# Shaping a Minibinder Against a VapC Family Toxin

The surface this binder covers is mostly helical, with hydrophobic side chains lying among charged residues and exposed backbone groups. It belongs to a VapC family toxin of a type II toxin-antitoxin system from Verrucomicrobiales.

Target sequence: MDYLLDTHTLLRALFEPTKLGKKTRKLIEDTLNSIHVSPISYWEISLKHGLGKLILPKTDPSEIPQACRDQGFTASPASADVLSTFHQLPVNADHRDPFKRLIIWQAIQNGHALVSRDRSMAFYIDHGLKLAK

Starting minibinder, 92 residues: MSEELDEGTSITINYLGGRVTYSLEGDYYVARGENFVLKVKASQVFESDYDEVEARNSKGEPLNEEEEDRAVSAYWMLKRLIKALREEAARQ

All structures and binding effects described here are predicted by computation; none has been measured.

The binder lays a long helix across the target, from E16, P17 and T18 to the stretch between I28 and N33. Its first strand and the adjoining loop meet target F15, A67, D70 and Q71, while loop residues elsewhere reach target K22, K26 and T31. Each round mutates the template, meaning the best design so far, and is compared with it. Mutations carry forward only when the variant ranks higher.

## The helix and its flanking contacts

Round 1. What does M77Y, midway along the binder's helix, do to the complex?

Result: The ranking is about level, and the template keeps M77. Methionine rests against target D70 and Q71, whereas tyrosine retains only D70. Binder Y15 and R80 also lose hydrogen bonds, to target Q71 and the D30 backbone respectively. The contacts do not explain why these losses cost so little.

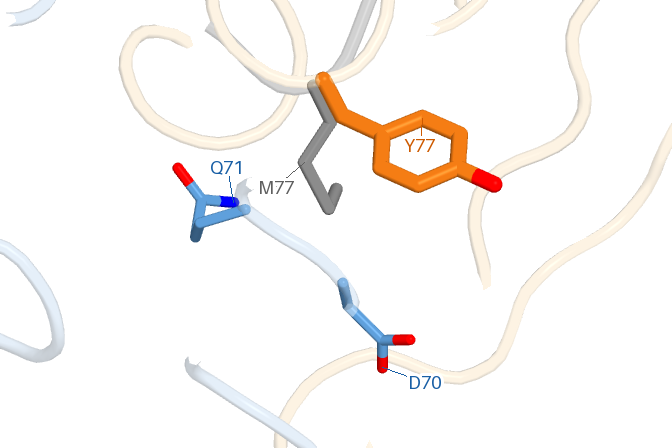
M77Y beside target D70 and Q71, with the old side chain in gray, the new one in orange and target residues in blue. Dashes in these pictures mark polar contacts in a single prediction; the text goes by what most predictions agree on, which may be fewer bonds.

Round 2. What if Y15D in the first strand joins E65D and V72I in the helix?

Result: The variant ranks far lower and cannot be placed reliably on the target. In the template, Y15 lies against target A67, D70 and Q71, E65 grazes T18 and K19, and V72 meets P17. Replacing an aromatic ring with an acid beside target D70 is a plausible cause, though the mutations are not separated here.

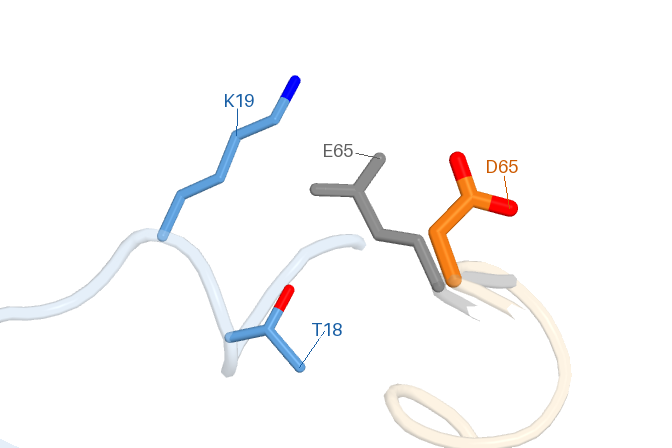
E65D near target T18 and K19, with the variant laid onto the template's pose.

Round 3. How does the helix respond when D69M exchanges an acid for methionine?

Result: D69M is predicted to stabilize the complex and enters the template. Aspartate touches target E16, P17 and T18 and hydrogen-bonds to T18. Methionine gives up that bonding but extends the packing to K19, while binder Y15 gains a hydrogen bond to the target's L14 backbone. A flexible, neutral chain probably covers this patch better, and it removes a negative charge beside E16.

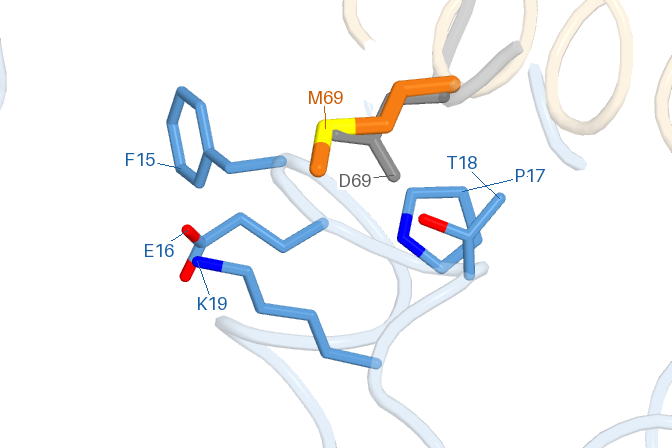
D69M against target F15, E16, P17, T18 and K19.

Round 4. Now take F46P in a loop, with E65D and M69I in the helix. Which way does the ranking move?

Result: Far lower. Isoleucine reaches only T18 of the target patch that methionine covers, P46 merely brushes target T31, and D65 makes no lasting contact. Lost packing may explain the drop, and proline could also distort the loop.

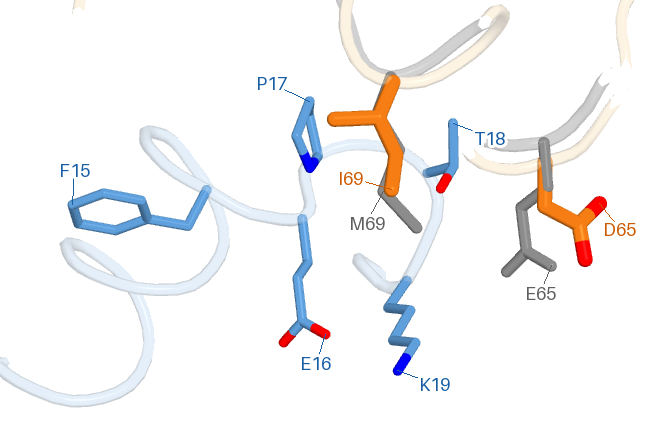
M69I and E65D beside the target stretch from F15 to K19.

Round 5. What happens with Y15K alone, in the first strand?

Result: Strong destabilization is predicted. Lysine still hydrogen-bonds to target Q71, but loses tyrosine's packing against A67, D70 and Q71 and its bond to the L14 backbone. The Q71 bond alone seems insufficient without the broad ring and its other contacts.

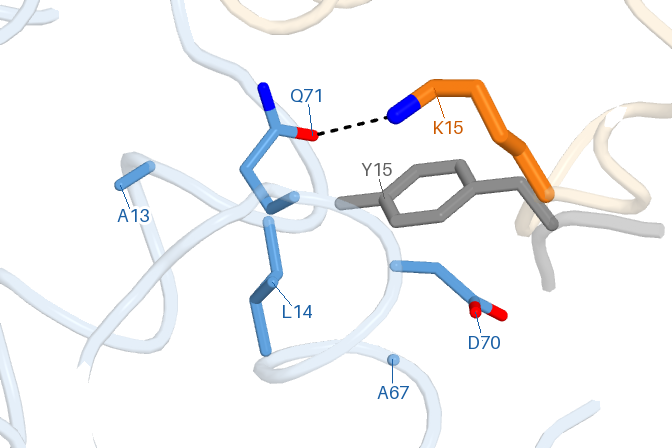
Y15K among target L14, A67, D70 and Q71.

Round 6. How do M69R and K83T, far apart on the helix, fare together?

Result: The pair ranks far lower. R69 meets target F15 and P17 but leaves E16, T18 and K19. T83 bonds to target T31, replacing lysine's packing and backbone bond there. Binder Y15 also loses hold of target L14 and A67. Gains elsewhere, including a salt bridge from binder D51 to target R25, apparently do not compensate.

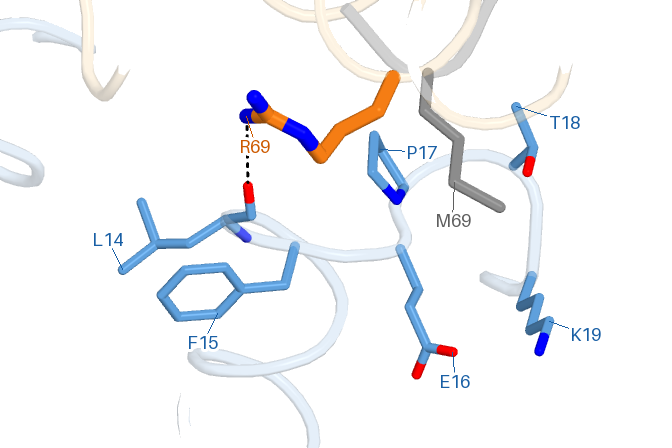
M69R alongside target residues L14 through K19.

Round 7. V72I adds a single carbon to a helix side chain. What follows?

Result: The design ranks lower. Isoleucine keeps valine's contact with target P17 and adds T18, but binder M69 loses target K19 and binder Y15 loses its bond to L14. The extra bulk may nudge its neighbours out of place.

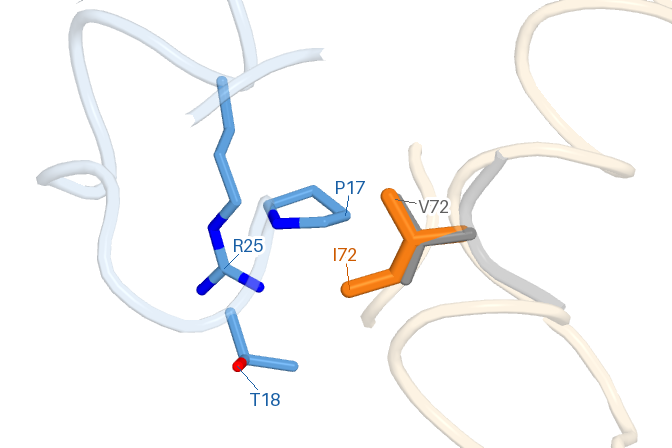
V72I near target P17, T18 and R25.

## The later helix turns and the loop after the first strand

Round 8. What should we expect from L85R, toward the helix's C-terminal end?

Result: It ranks far lower, with no dependable bound arrangement. L85 has no regular contact with the target, so the interface offers no explanation. Leucine may support the binder's own fold in a way that charged arginine cannot.

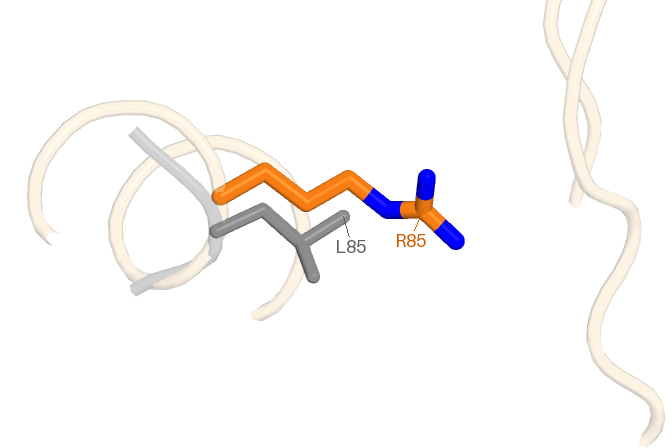
L85R laid onto the template's pose, with no target residue near enough to draw.

Round 9. What comes of pairing Y75R with M77L in the helix?

Result: Together they are predicted to destabilize the complex greatly. L77 preserves methionine's contacts with target D70 and Q71. Y75 leans on target E29, but R75 forms no stable contact despite its complementary charge. Binder I13, Y15 and F46 lose contacts too, suggesting a wider shift that cannot be assigned to either mutation.

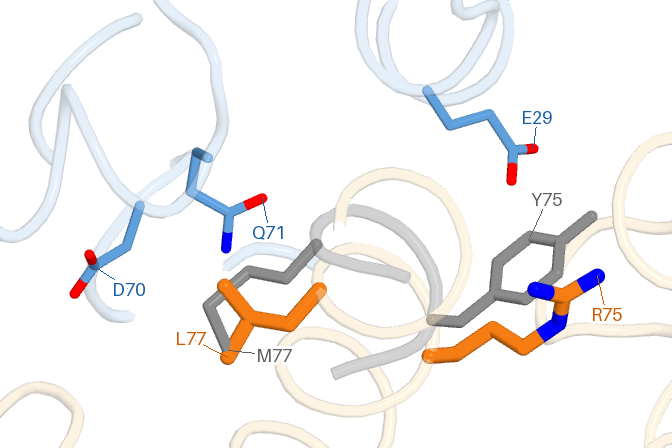
M77L and Y75R with target E29, D70 and Q71.

Round 10. How about W76Y and R80A, one helical turn apart?

Result: This variant ranks far lower, and its position on the target is uncertain. The template's W76 spans target A13, P17, R25, I28, E29 and Q71, while its R80 hydrogen-bonds to the backbone of I28, D30 and N33. Tyrosine offers less surface and alanine's side chain cannot donate hydrogen bonds, so either could contribute.

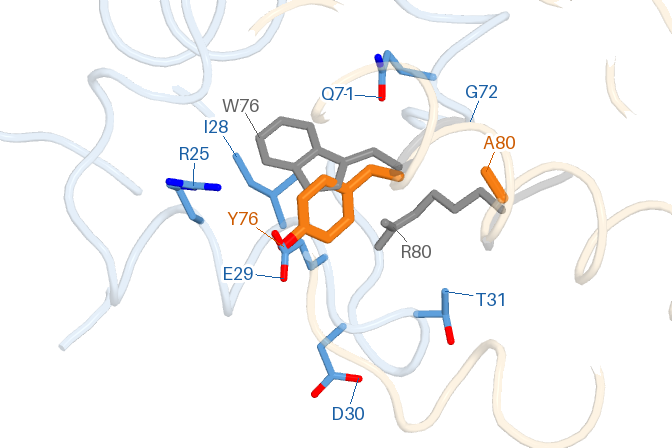
W76Y and R80A laid onto the template's pose, near target R25, I28 through T31, Q71 and G72.

Round 11. What does L16W do in the loop following the first strand?

Result: The prediction is a much less stable complex. Tryptophan keeps leucine's contacts with target F15 and A67, trades L14 for D70, and bonds to D70 through its backbone. Meanwhile binder I13 loses target D70, and binder Y15 loses A67 and its L14 bond. The large ring appears to gain its contacts at its neighbours' expense.

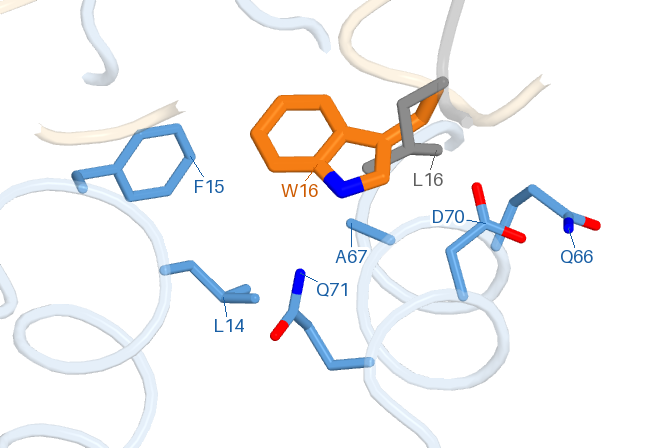
L16W near target L14, F15, A67 and D70, with the old binder laid onto the new pose.

Round 12. And the helix mutation R80G by itself?

Result: It ranks far lower, leaving the binding geometry unresolved. Glycine removes the side chain that bonds to the target backbone at I28, D30 and N33 and rests against T31 and G72. Those interactions probably anchor the helix, although glycine may also weaken the helix itself.

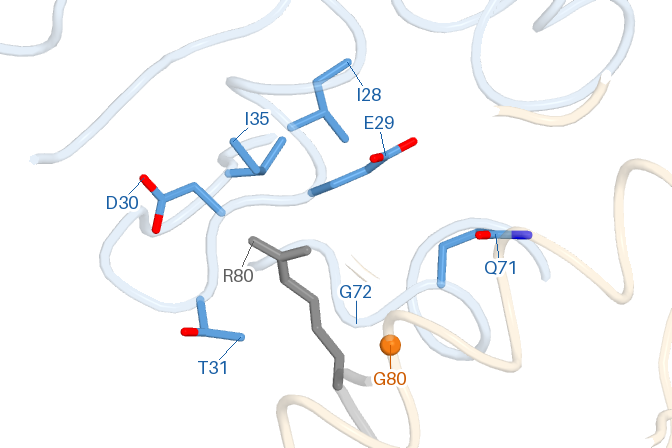
R80G facing target I28, D30, T31 and G72.

## The strands and the middle of the helix

Round 13. What happens when G18N and L24Q in the second strand accompany S73N in the helix?

Result: The combination ranks higher, and all three join the template. N73 keeps serine's backbone bond to target Q71, adds a hydrogen bond to the A13 backbone and touches P17. Binder Y15 also settles against target L14. Neither strand position engages the target steadily, before or after, so asparagine's longer reach is an attractive explanation, though it is not tested alone.

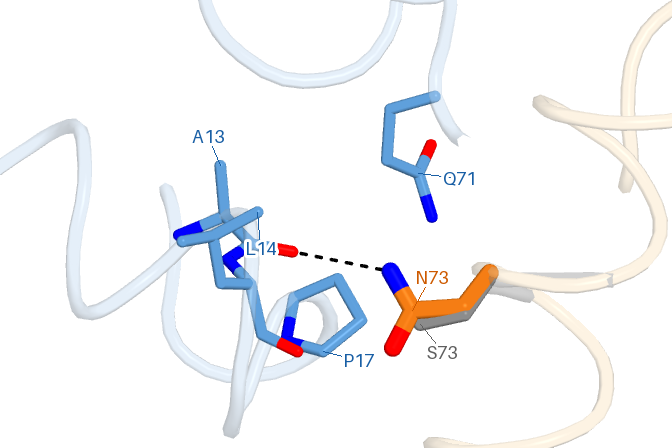
S73N among target A13, L14, P17 and Q71.

Round 14. Consider Y15R in the first strand, F46W in a loop and K83Q in the helix. Where does that design land?

Result: Far lower, without a trustworthy placement. In the template, Y15 bridges target L14 and the A67, D70, Q71 patch, while F46 and K83 meet target T31. Losing the tyrosine fits the outcome of Y15K, but the other mutations may share responsibility.

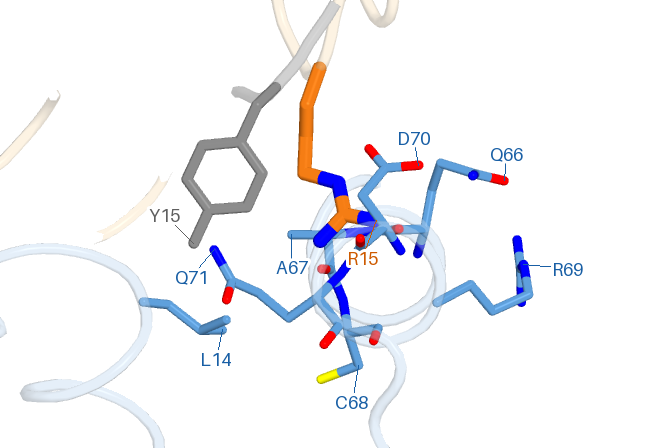
Y15R laid onto the template's pose, near target L14 and Q66 through Q71.

Round 15. What is the effect of Y75H and A84R, both in the helix?

Result: They are predicted to stabilize the complex, and both carry forward. Histidine lies against target E29 as tyrosine does, and position 84 still has no persistent target contact. Binder K79 gains packing on E29, while binder W76 loses its hydrogen bond to it. This rearrangement does not clearly explain the gain or show which mutation supplies it.

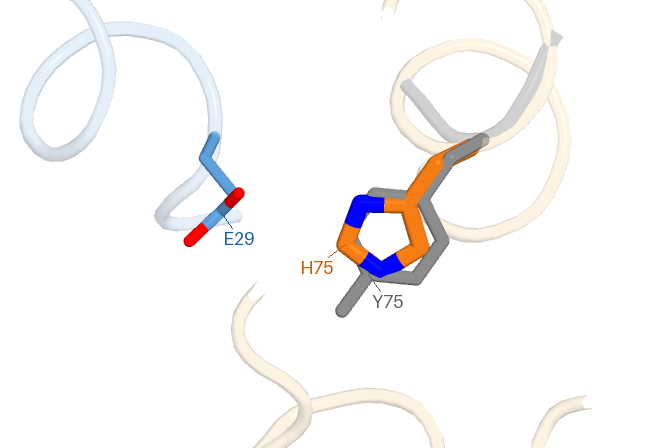
Y75H next to target E29.

## The loop residues facing target K26 to T31

Round 16. How does F46Q, a polar replacement for a loop aromatic, compare?

Result: It ranks lower. Phenylalanine sits against target T31, whereas glutamine finds no steady partner. Hydrogen bonds from binder Y50 and K79 to target E29 also disappear, so the ring may help hold this edge together.

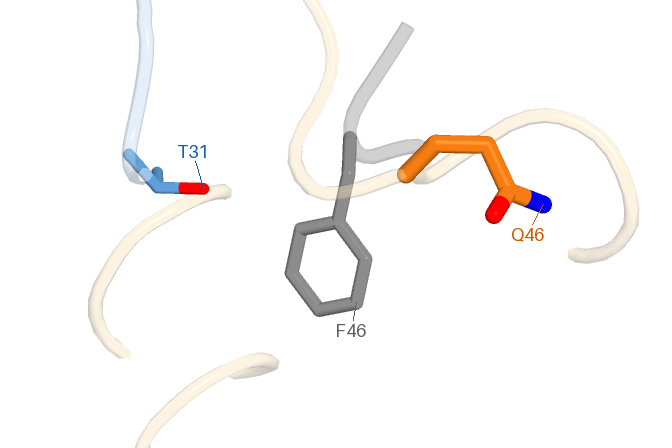
F46Q beside target T31.

## The patch around target F15 and P17

Round 17. What if L16Y in the loop comes with V72I and N73Y in the helix?

Result: The design ranks far lower, and no convincing bound structure emerges. The template's L16 meets target F15 and A67, its V72 and N73 meet P17, and N73 bonds to A13 and Q71. All three replacements are larger, making crowding plausible. V72I already ranks lower alone on an earlier template.

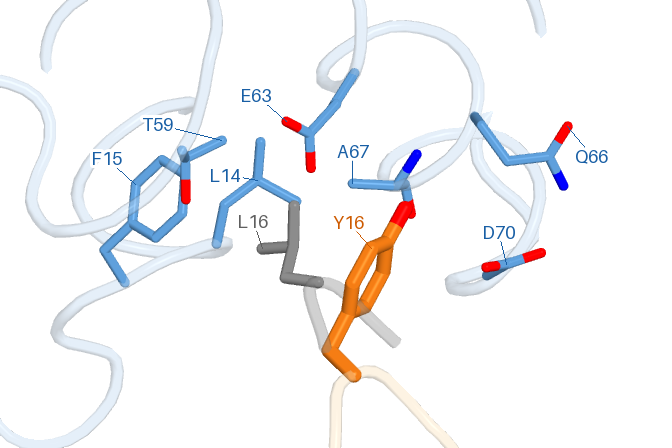
L16Y near target L14, F15, E63, A67 and D70.

## The charged rim

Round 18. What changes when D49E lengthens an acidic loop residue?

Result: The ranking is essentially unchanged, so D49 stays. Either acid forms a salt bridge with target K26 while lying near the like-charged E29, and the extra length seems to leave that balance intact.

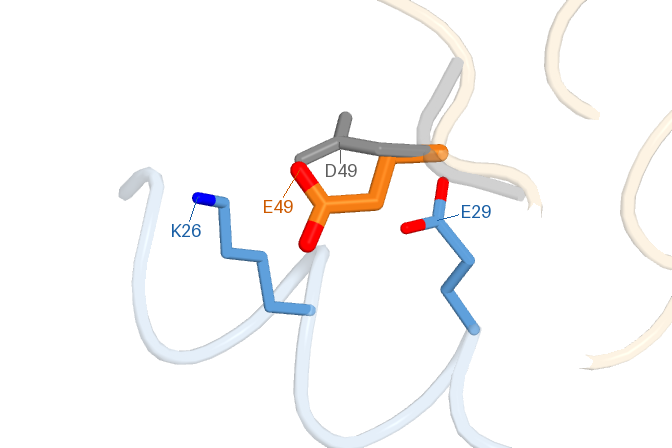
D49E with target K26 and E29.

## The whole interface

The best design carries G18N, L24Q, D69M, S73N, Y75H and A84R. It ranks far higher than the start, and its interface is predicted with confidence.

Final sequence: MSEELDEGTSITINYLGNRVTYSQEGDYYVARGENFVLKVKASQVFESDYDEVEARNSKGEPLNEEEEMRAVNAHWMLKRLIKRLREEAARQ

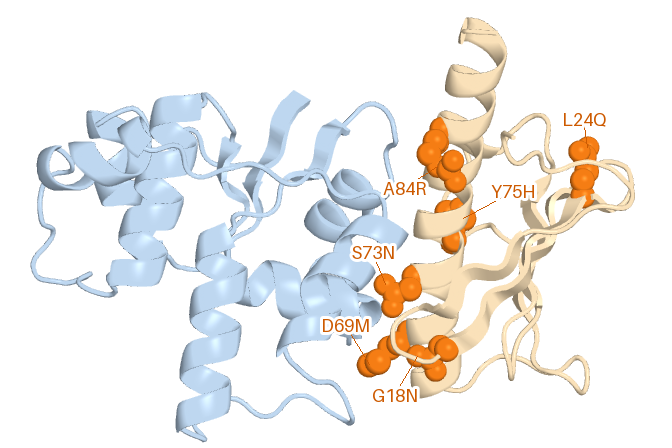
The final complex, with the target pale blue, the binder pale orange and side chains that differ from the start as orange spheres.

What does this target want? Along the binder's helix, the predictions favor flexible, neutral M69 over target E16 to K19, compact V72 against P17, and R80 bonding to the backbone at I28, D30 and N33. The best design also places broad W76 between target P17 and E29, the N73 amide by the A13 backbone, and a ring at 75 against E29, though the evidence for these comes from combined mutations.

Beside the helix, the predictions favor binder Y15 across target L14, A67, D70 and Q71, leucine over tryptophan at 16, and phenylalanine at 46 against target T31. Binder position 49 accepts either acid, and 77 tolerates methionine or tyrosine. The predictions disfavor extra bulk at 16 and 72, a charge replacing Y15 or L85, and removal of the R80 side chain.